# Mutating a nanobody against a Streptomyces dehydrogenase

The target is a dehydrogenase from Streptomyces, possibly a single domain of it.

Target sequence: MSASSSGPVGSWTGTVSYDKQVDAYTANFADDGSVSMDTEKSSGSGNWTATESDAFHFTVREVFKGQQISPTGKTVAYIQIEVDARLSGSEFSGSGKATVYGTDGSVVYSTVAETTARRSG

Starting nanobody, numbered sequentially along its chain: QVQLQESGGGLVQAGGSLRLSCAGSGRIYDFDYLAWFRQAPGKEREFVSSINLADGKQVYRDSVKGRFTIARDNAANAVYLQMNSLKPEDTAVYYCAAYGEFPLSAYWGQGTQVTVSS

A model of the two together, with the target as the first chain:
């Protein structure tokens, strides 16, 4: 097995940037393929899979800690985050898509996101 | 940095009318939406109405349709909420909000109190 057989397993601190905003997050990737992610405004969970020896894909559903209502009056249910990431030493970087869904199942908003992260422990 | 200022609140008897105004310190028509929200004591802030600043499309919560009208005045750099046939359940602090490029982040005014007595 290569030196990266554990992949992204462990704890991370990172940032995600989208639409001129930058949010800090913490994340934990488990060896069972689960992932948790927390920001000041939201928390969520999801799954990850290895795609190459130094690459992985993860999907997280984030729920806002406070109520969010769109400018057309839709109550937000969650954000679906999908990222393709690449490991480099104690860091990863990636890009993906964030889609905001309303409680009625409609798409409120969708955007491209970029992230970098560093192991925290 | 946009600053929003609401005005026009007050005390009114049920069945009466009030007109709220929201004026901005910057160019409010550069935003995508202007909206009114309200919050009664002990309740969550709730959506009342919005106007799309590009095409003028209006949205209303069901409970105010036919009674409230949102309108834009570009010359005054303002948005109005005309409230007719007011009911005690309309009692709340009314906030205006301007939505820019990120649709879940808004600039908020300080709020104006509307009290409808029976």
């Amino acid at each position: 097995m290569s030196a990266s057989s554990s992949g992204p397993v462990g704890s991370w601190t990172g940032t995600v940037s989208y639409d001129k905003q930058v949010d800090a997050y913490t994340a934990n990737f488990a060896d069972d393929g689960s992932v948790s992610m927390d920001t000041e405004k939201s928390s969520g969970s999801g799954n990850w899979t290895a795609t190459e020896s130094d690459a992985f894909h993860f999907t997280v559903r984030e729920v806002f800690k406070g109520q969010q209502i769109s400018p057309t009056g839709k109550t937000v249910a969650y954000i679906q985050i999908e990222v393709d990431a690449r490991l480099s030493g104690s860091e990863f970087s990636g890009s993906g898509k964030a889609t905001v869904y309303g409680t009625d199942g409609s798409v409120v908003y969708s955007t491209v996101a970029e992230t970098t992260a560093r192991r925290s422990g | 940095q946009v600053q929003l200022q609401e005005s026009g609140g007050g005390l009114v008897q049920a069945g009466g009318s009030l007109r709220l105004s929201c004026a901005g310190s910057g160019r409010i028509y550069d935003f995508d939406y202007l909206a009114w929200f309200r919050q009664a004591p002990g309740k969550e802030r709730e959506f009342v109405s919005s106007i799309n600043l590009a095409d003028g499309k209006q949205v209303y919560r069901d409970s105010v349709k036919g009674r409230f009208t949102i309108a834009r005045d570009n010359a005054a750099n303002a948005v109005y909420l005309q409230m007719n046939s007011l009911k005690p359940e309309d009692t709340a602090v009314y906030y205006c909000a301007a939505y820019g490029e990120f649709p879940l982040s808004a600039y908020w005014g300080q709020g104006t109190q509307v009290t409808v007595s029976s």

Every structure and binding effect described here is computed rather than measured.

## Ser50 to Ile, Tyr99 to Phe

Bearing these mutations, the binder is predicted to bind far less strongly than the starting design, our first incumbent. In the incumbent, Ser50 in CDR2 hydrogen-bonds to the backbone of target Pro71, and Tyr99 in CDR3 to that of target Ile69. Both replacements lack a hydroxyl, which may explain why the model finds no reliable binding pose.

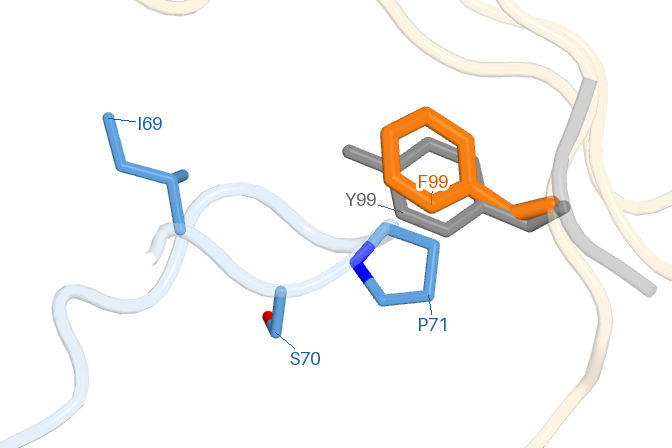
Tyr99 to Phe, overlaid on the earlier pose near target Ile69, Ser70 and Pro71, with the old side chain gray, the new orange and target residues blue. Here and below, any dashes link polar atoms that lie close in one sampled model; the text goes by what most predictions agree on, which may be fewer bonds.

## Leu34 to Ile, Tyr99 to Phe, Leu104 to Phe

The takeaway for this design is that predicted binding deteriorates. Phe99 still rests against target Pro71 but loses the backbone hydrogen bond. Binder Leu104 nestles among target Phe64, Val76 and Val100, whereas the bulkier Phe meets Phe64 and Gln68, suggesting a poorer fit. Position 34 makes no lasting contact either way.

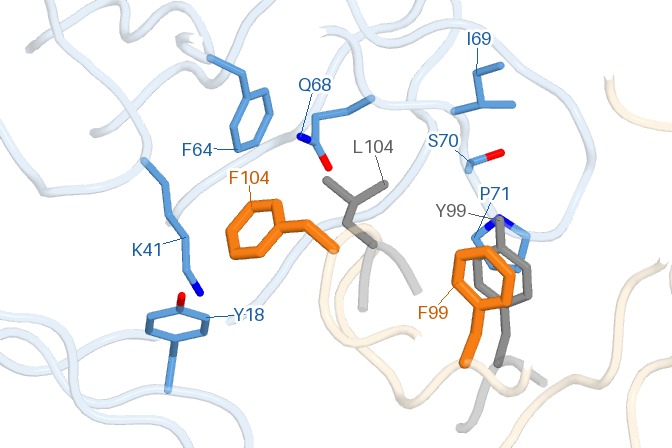
Leu104 to Phe and Tyr99 to Phe near target Phe64, Gln68, Ile69 and Pro71.

## Tyr33 to Phe, Phe102 to Met, Ser105 to Thr

In terms of predicted binding, this design is neither a gain nor a loss, so the incumbent stays. Phe33 in CDR1 keeps target Pro71 and Thr72, suggesting the hydroxyl is dispensable here. Met102 trades target Tyr18 and Tyr109 for Gln21, which position 105 only grazes before and after. Binder Pro103 loses target Pro71.

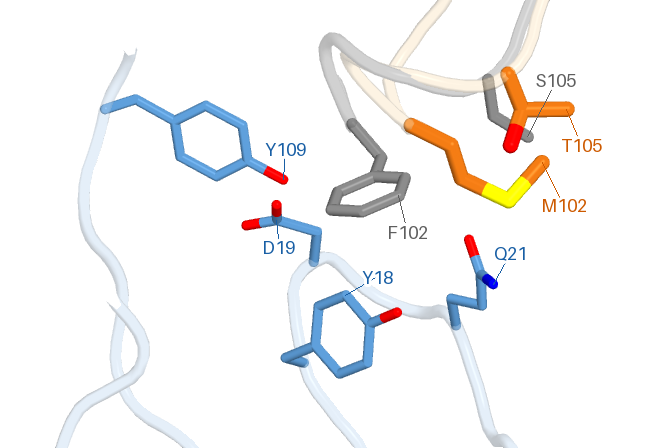
Phe102 to Met and Ser105 to Thr near target Tyr18, Gln21 and Tyr109.

## Tyr33 to Arg, Ser50 to Asp, Tyr99 to Arg

If these mutations are introduced, binding is expected to weaken sharply, and no dependable pose emerges. All three original residues contact target Pro71. Charges are costly to bury, and probably suit a proline ring and its neighboring backbone poorly.

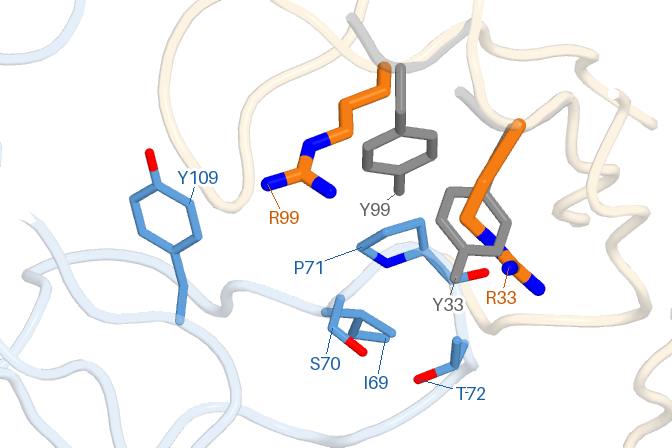
Tyr99 to Arg and Tyr33 to Arg, overlaid on the earlier pose near target Ile69, Pro71 and Thr72.

## Tyr99 to Arg, Phe102 to His, Pro103 to Val

If you make these CDR3 mutations, predicted binding goes far down, leaving the pose uncertain. Binder Phe102 and Pro103 both lie against target Tyr109. A more polar ring and the loss of proline's rigidity could disturb that fit, although losing Tyr99 might be enough.

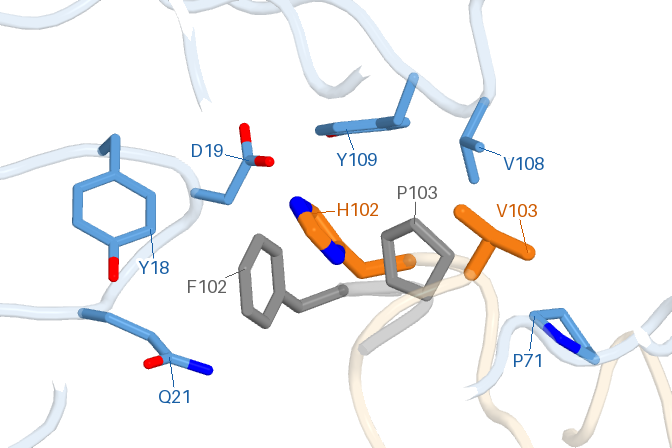
Phe102 to His and Pro103 to Val, overlaid on the earlier pose near target Tyr18, Pro71 and Tyr109.

## Tyr33 to His, Ser50 to Ala, Phe102 to Tyr

The predicted effect on binding is strongly detrimental, and the model cannot place the binder reliably. Ala50 cannot make serine's hydrogen bond, while His33 and Tyr102 are more polar than the residues they replace. Their separate costs are unknown.

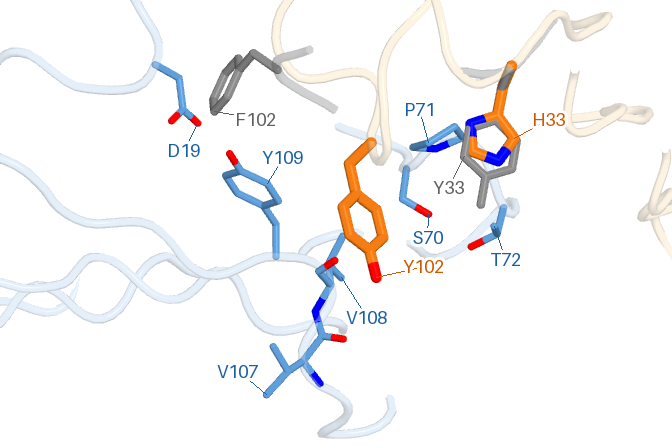
Phe102 to Tyr and Tyr33 to His, overlaid on the earlier pose near target Pro71, Thr72 and Tyr109.

## Tyr33 to Phe, Tyr99 to Asp, Leu104 to Val

Bearing these mutations, the binder is predicted to bind much less strongly, with no settled pose. Phe33 was tolerated earlier, so suspicion falls on Asp99, which swaps a ring for a charge, and Val104, which may be too short for its hydrophobic patch.

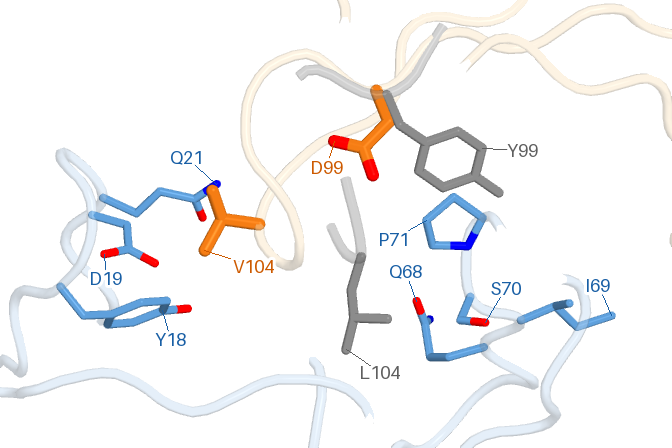
Leu104 to Val and Tyr99 to Asp, overlaid on the earlier pose near target Gln68, Ile69 and Pro71.

## Ser50 to Asn, Glu101 to Trp, Phe102 to Asn

The takeaway here is that predicted binding deteriorates greatly, and the pose is unresolved. Replacing binder Glu101 removes a like charge near target Asp19. Any relief is apparently outweighed, perhaps by tryptophan's bulk, altered hydrogen-bond geometry at 50 or the loss of a hydrophobic side chain at 102.

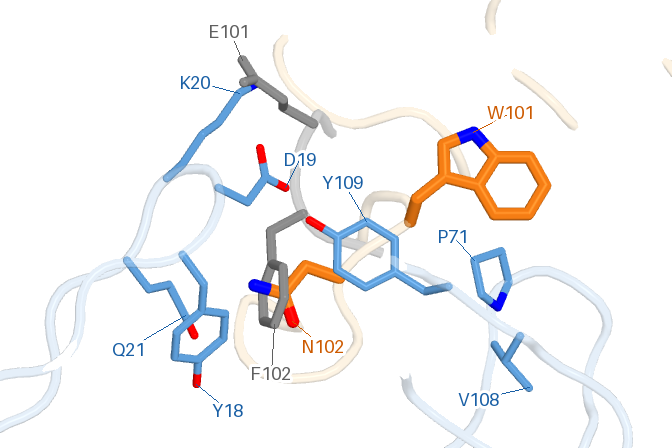
Phe102 to Asn and Glu101 to Trp near target Tyr18, Asp19 and Tyr109.

## Pro103 to Glu, Leu104 to Thr

In terms of predicted binding, this pair is a large step backward, without a trustworthy pose. Both mutations put polar groups where the incumbent meets largely nonpolar surface, including target Pro71, Phe64 and Val100. Shedding water there probably brings little in return.

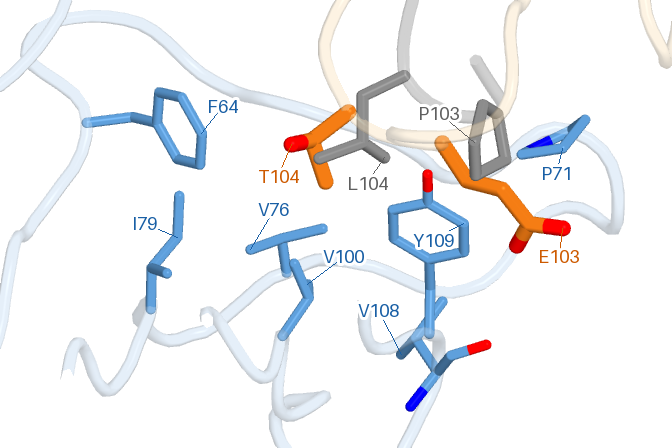
Leu104 to Thr and Pro103 to Glu near target Phe64, Pro71, Val100 and Tyr109.

## Tyr33 to Trp, Ser105 to Asn

If this pair is introduced, binding is expected to improve, making this design the incumbent. Trp33 offers target Pro71 and Thr72 a broader ring. Where Ser105 only brushed target Gln21, Asn105 hydrogen-bonds to target Lys41. Binder Phe102 also gains target Ile79 and Thr111. Either mutation, or both, could be responsible.

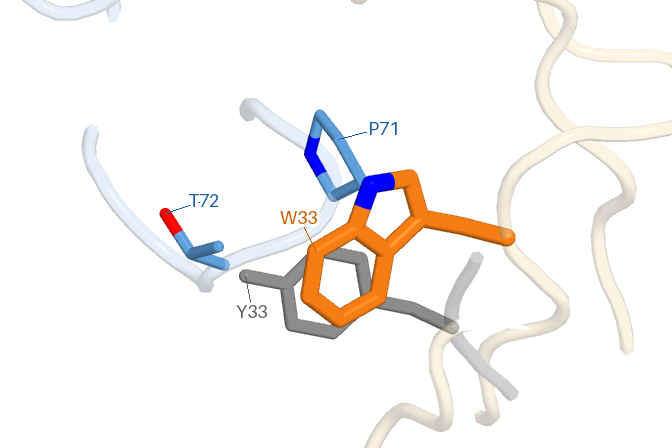
Tyr33 to Trp near target Pro71 and Thr72.

## Tyr99 to Leu, Pro103 to Thr, Asn105 to Thr

If you make these mutations, predicted binding goes down. Leu99 keeps target Pro71 but loses Ser70 and the bond to Ile69. Thr103 gives up target Tyr109 and hydrogen-bonds to Gln68, while Thr105 bonds to target Gln21 instead of Lys41. The new bonds seem not to repay the losses, even with binder Glu101 clear of target Asp19.

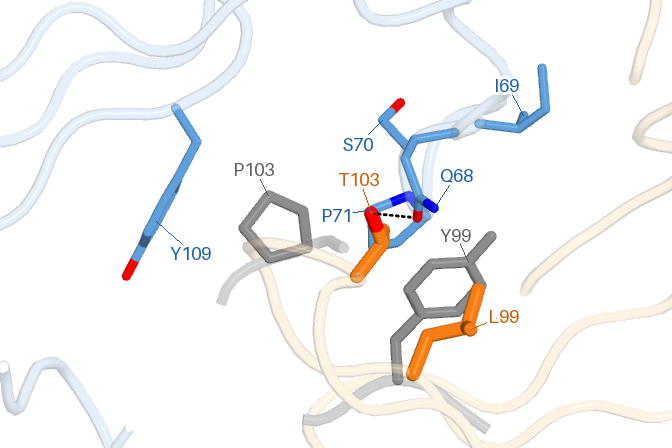
Pro103 to Thr and Tyr99 to Leu near target Gln68, Ile69, Pro71 and Tyr109.

## Trp33 to Phe, Ser50 to Trp, Val59 to Ile

The predicted effect on binding is severely detrimental, with no credible pose. Phe33 shrinks a ring, and Ile59 enlarges a side chain touching target Thr72. Trp50 is the likeliest cause, putting bulk where serine bonded to the target backbone.

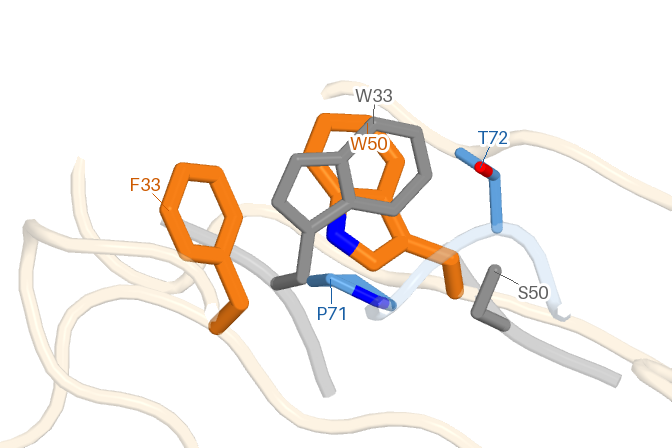
Ser50 to Trp and Trp33 to Phe near target Pro71 and Thr72.

## Gln58 to Thr, Phe102 to Leu, Ala106 to Pro

Bearing these mutations, the binder is predicted to bind more strongly and becomes the incumbent. Leu102 keeps target Tyr18 and Tyr109 but gives up Ile79, Val100 and Thr111. Position 58 stays out of steady contact. Pro106 skims target Gln68 and may stiffen CDR3, helping binder Asn105, which now hydrogen-bonds to Gln68 and leans against target Lys41.

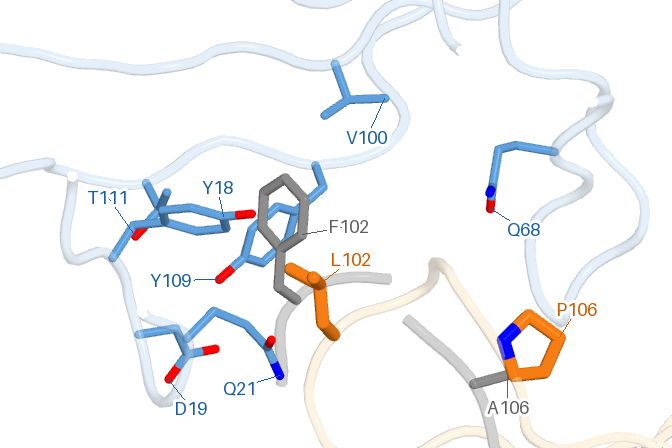
Phe102 to Leu and Ala106 to Pro near target Tyr18, Gln68 and Tyr109.

## Tyr29 to Ser, Asp32 to Glu, Leu34 to Ile

The takeaway for this trio is that predicted binding holds steady, and the incumbent stays. None of these CDR1 positions has a persistent target contact before or after, which fits the result.

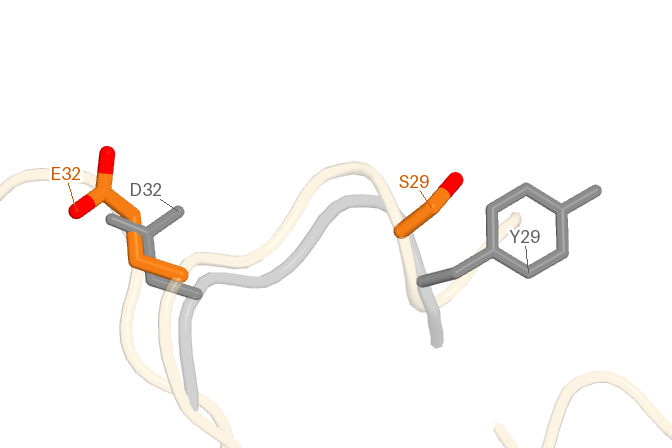
Tyr29 to Ser and Asp32 to Glu, with no target residue close enough to draw.

## Tyr29 to Ser, Asp32 to Glu, Leu102 to Ile

In terms of predicted binding, this design improves on the incumbent and replaces it. Ile102 keeps target Tyr18 and Tyr109 and adds Asp19 and Gln21. The CDR1 mutations still make no steady contact and belonged to the preceding neutral design, so isoleucine's different branching probably supplies the gain.

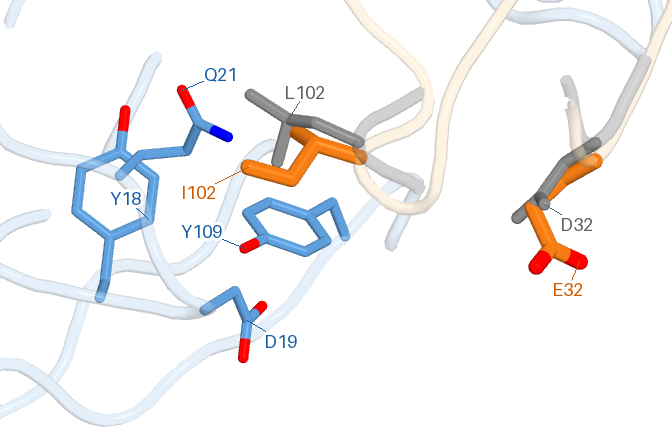
Leu102 to Ile and Asp32 to Glu, with target Tyr18, Asp19, Gln21 and Tyr109.

## Trp33 to Met, Pro103 to Leu, Leu104 to Met

If these mutations are introduced, binding is expected to weaken drastically, and the pose becomes unreliable. The incumbent's Pro103 fits against target Pro71, Val108 and Tyr109. All the replacements are hydrophobic but more flexible, suggesting that shape and rigidity matter too.

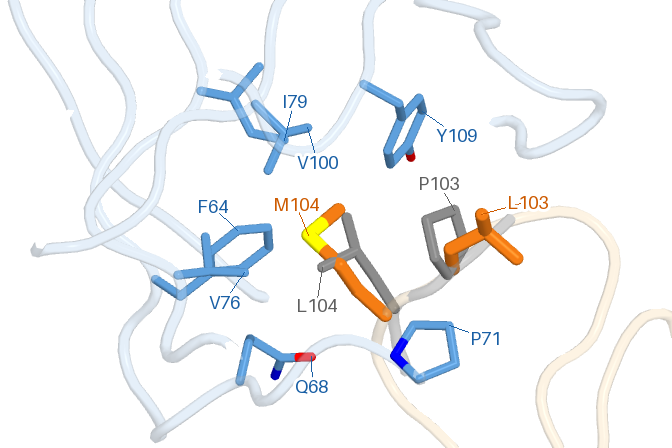
Leu104 to Met and Pro103 to Leu near target Phe64, Pro71, Val100 and Tyr109.

## Trp33 to Ser, Ser50 to Trp

If you make this swap, predicted binding falls steeply. Trp50 takes over contact with target Pro71 and Thr72 but forfeits the backbone bond, and Ser33 hardly reaches Pro71. Binder Tyr99 gains a bond to target Ser70's backbone, yet binder Glu44 loses target Gln67 and binder Val59 loses Thr72. The ring and hydroxyl appear not to be interchangeable.

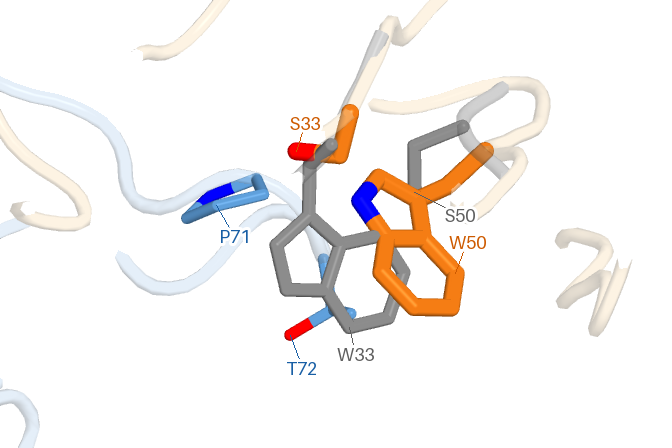
Ser50 to Trp and Trp33 to Ser near target Pro71 and Thr72.

## Pro103 to Glu, Asn105 to Lys

The predicted effect on binding is highly detrimental. Glu103 retains only target Tyr109. Lys105 loses the hydrogen bonds to target Gln68 and merely grazes Gln21, perhaps repelled by target Lys41. Binder Ile102 also loses target Tyr18 and Tyr109, suggesting that the loop shifts.

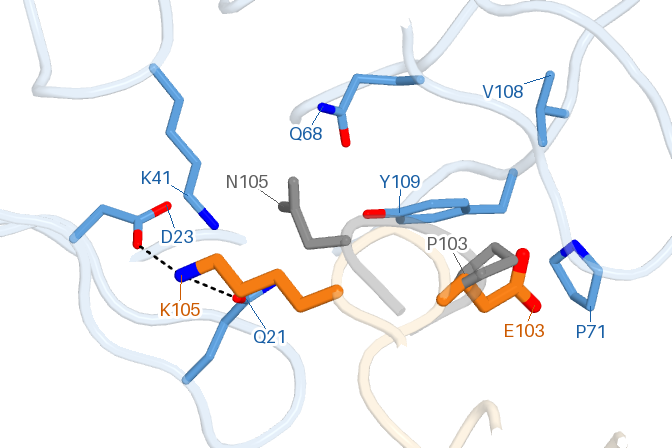
Pro103 to Glu and Asn105 to Lys near target Gln21, Lys41, Gln68 and Tyr109.

## What this target wants from a binder

The best design is the last incumbent, carrying Ser29, Glu32, Trp33, Thr58, Ile102, Asn105 and Pro106. It is predicted to bind far better than the start, with a confidently modelled interface.

Final sequence: QVQLQESGGGLVQAGGSLRLSCAGSGRISDFEWLAWFRQAPGKEREFVSSINLADGKTVYRDSVKGRFTIARDNAANAVYLQMNSLKPEDTAVYYCAAYGEIPLNPYWGQGTQVTVSS

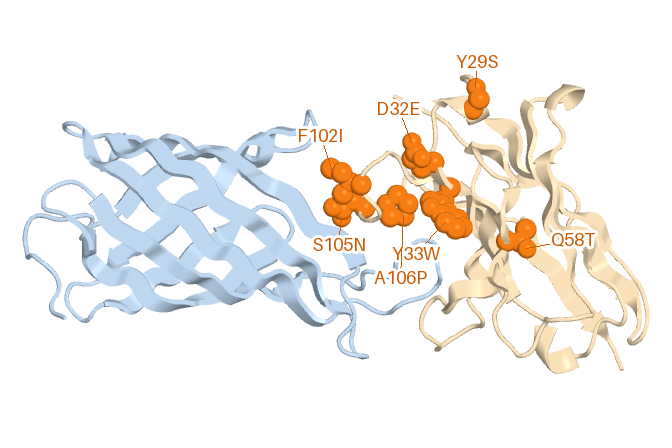
The final complex, with the target pale blue, the binder pale orange and side chains that differ from the start as orange spheres.

The predictions favor a firm hold on the target loop from Gln67 to Gly73. The binder supplies a broad aromatic ring at 33 and the hydroxyls of Ser50 and Tyr99 for backbone hydrogen bonds, supported by Val59 and framework residues Phe37, Glu44 and Phe47.

In CDR3, they favor branched, hydrophobic Ile102 against target Tyr18 and Tyr109, rigid Pro103 against target Pro71, Val108 and Tyr109, and Leu104 against target Phe64 and Val100. Neutral, polar Asn105 suits target Lys41 and Gln68.

They argue against adding charge around target Pro71 and against replacing binder Ser50, Tyr99, Pro103 or Leu104. Every design that alters one of these four is predicted to bind worse, although none changes it alone.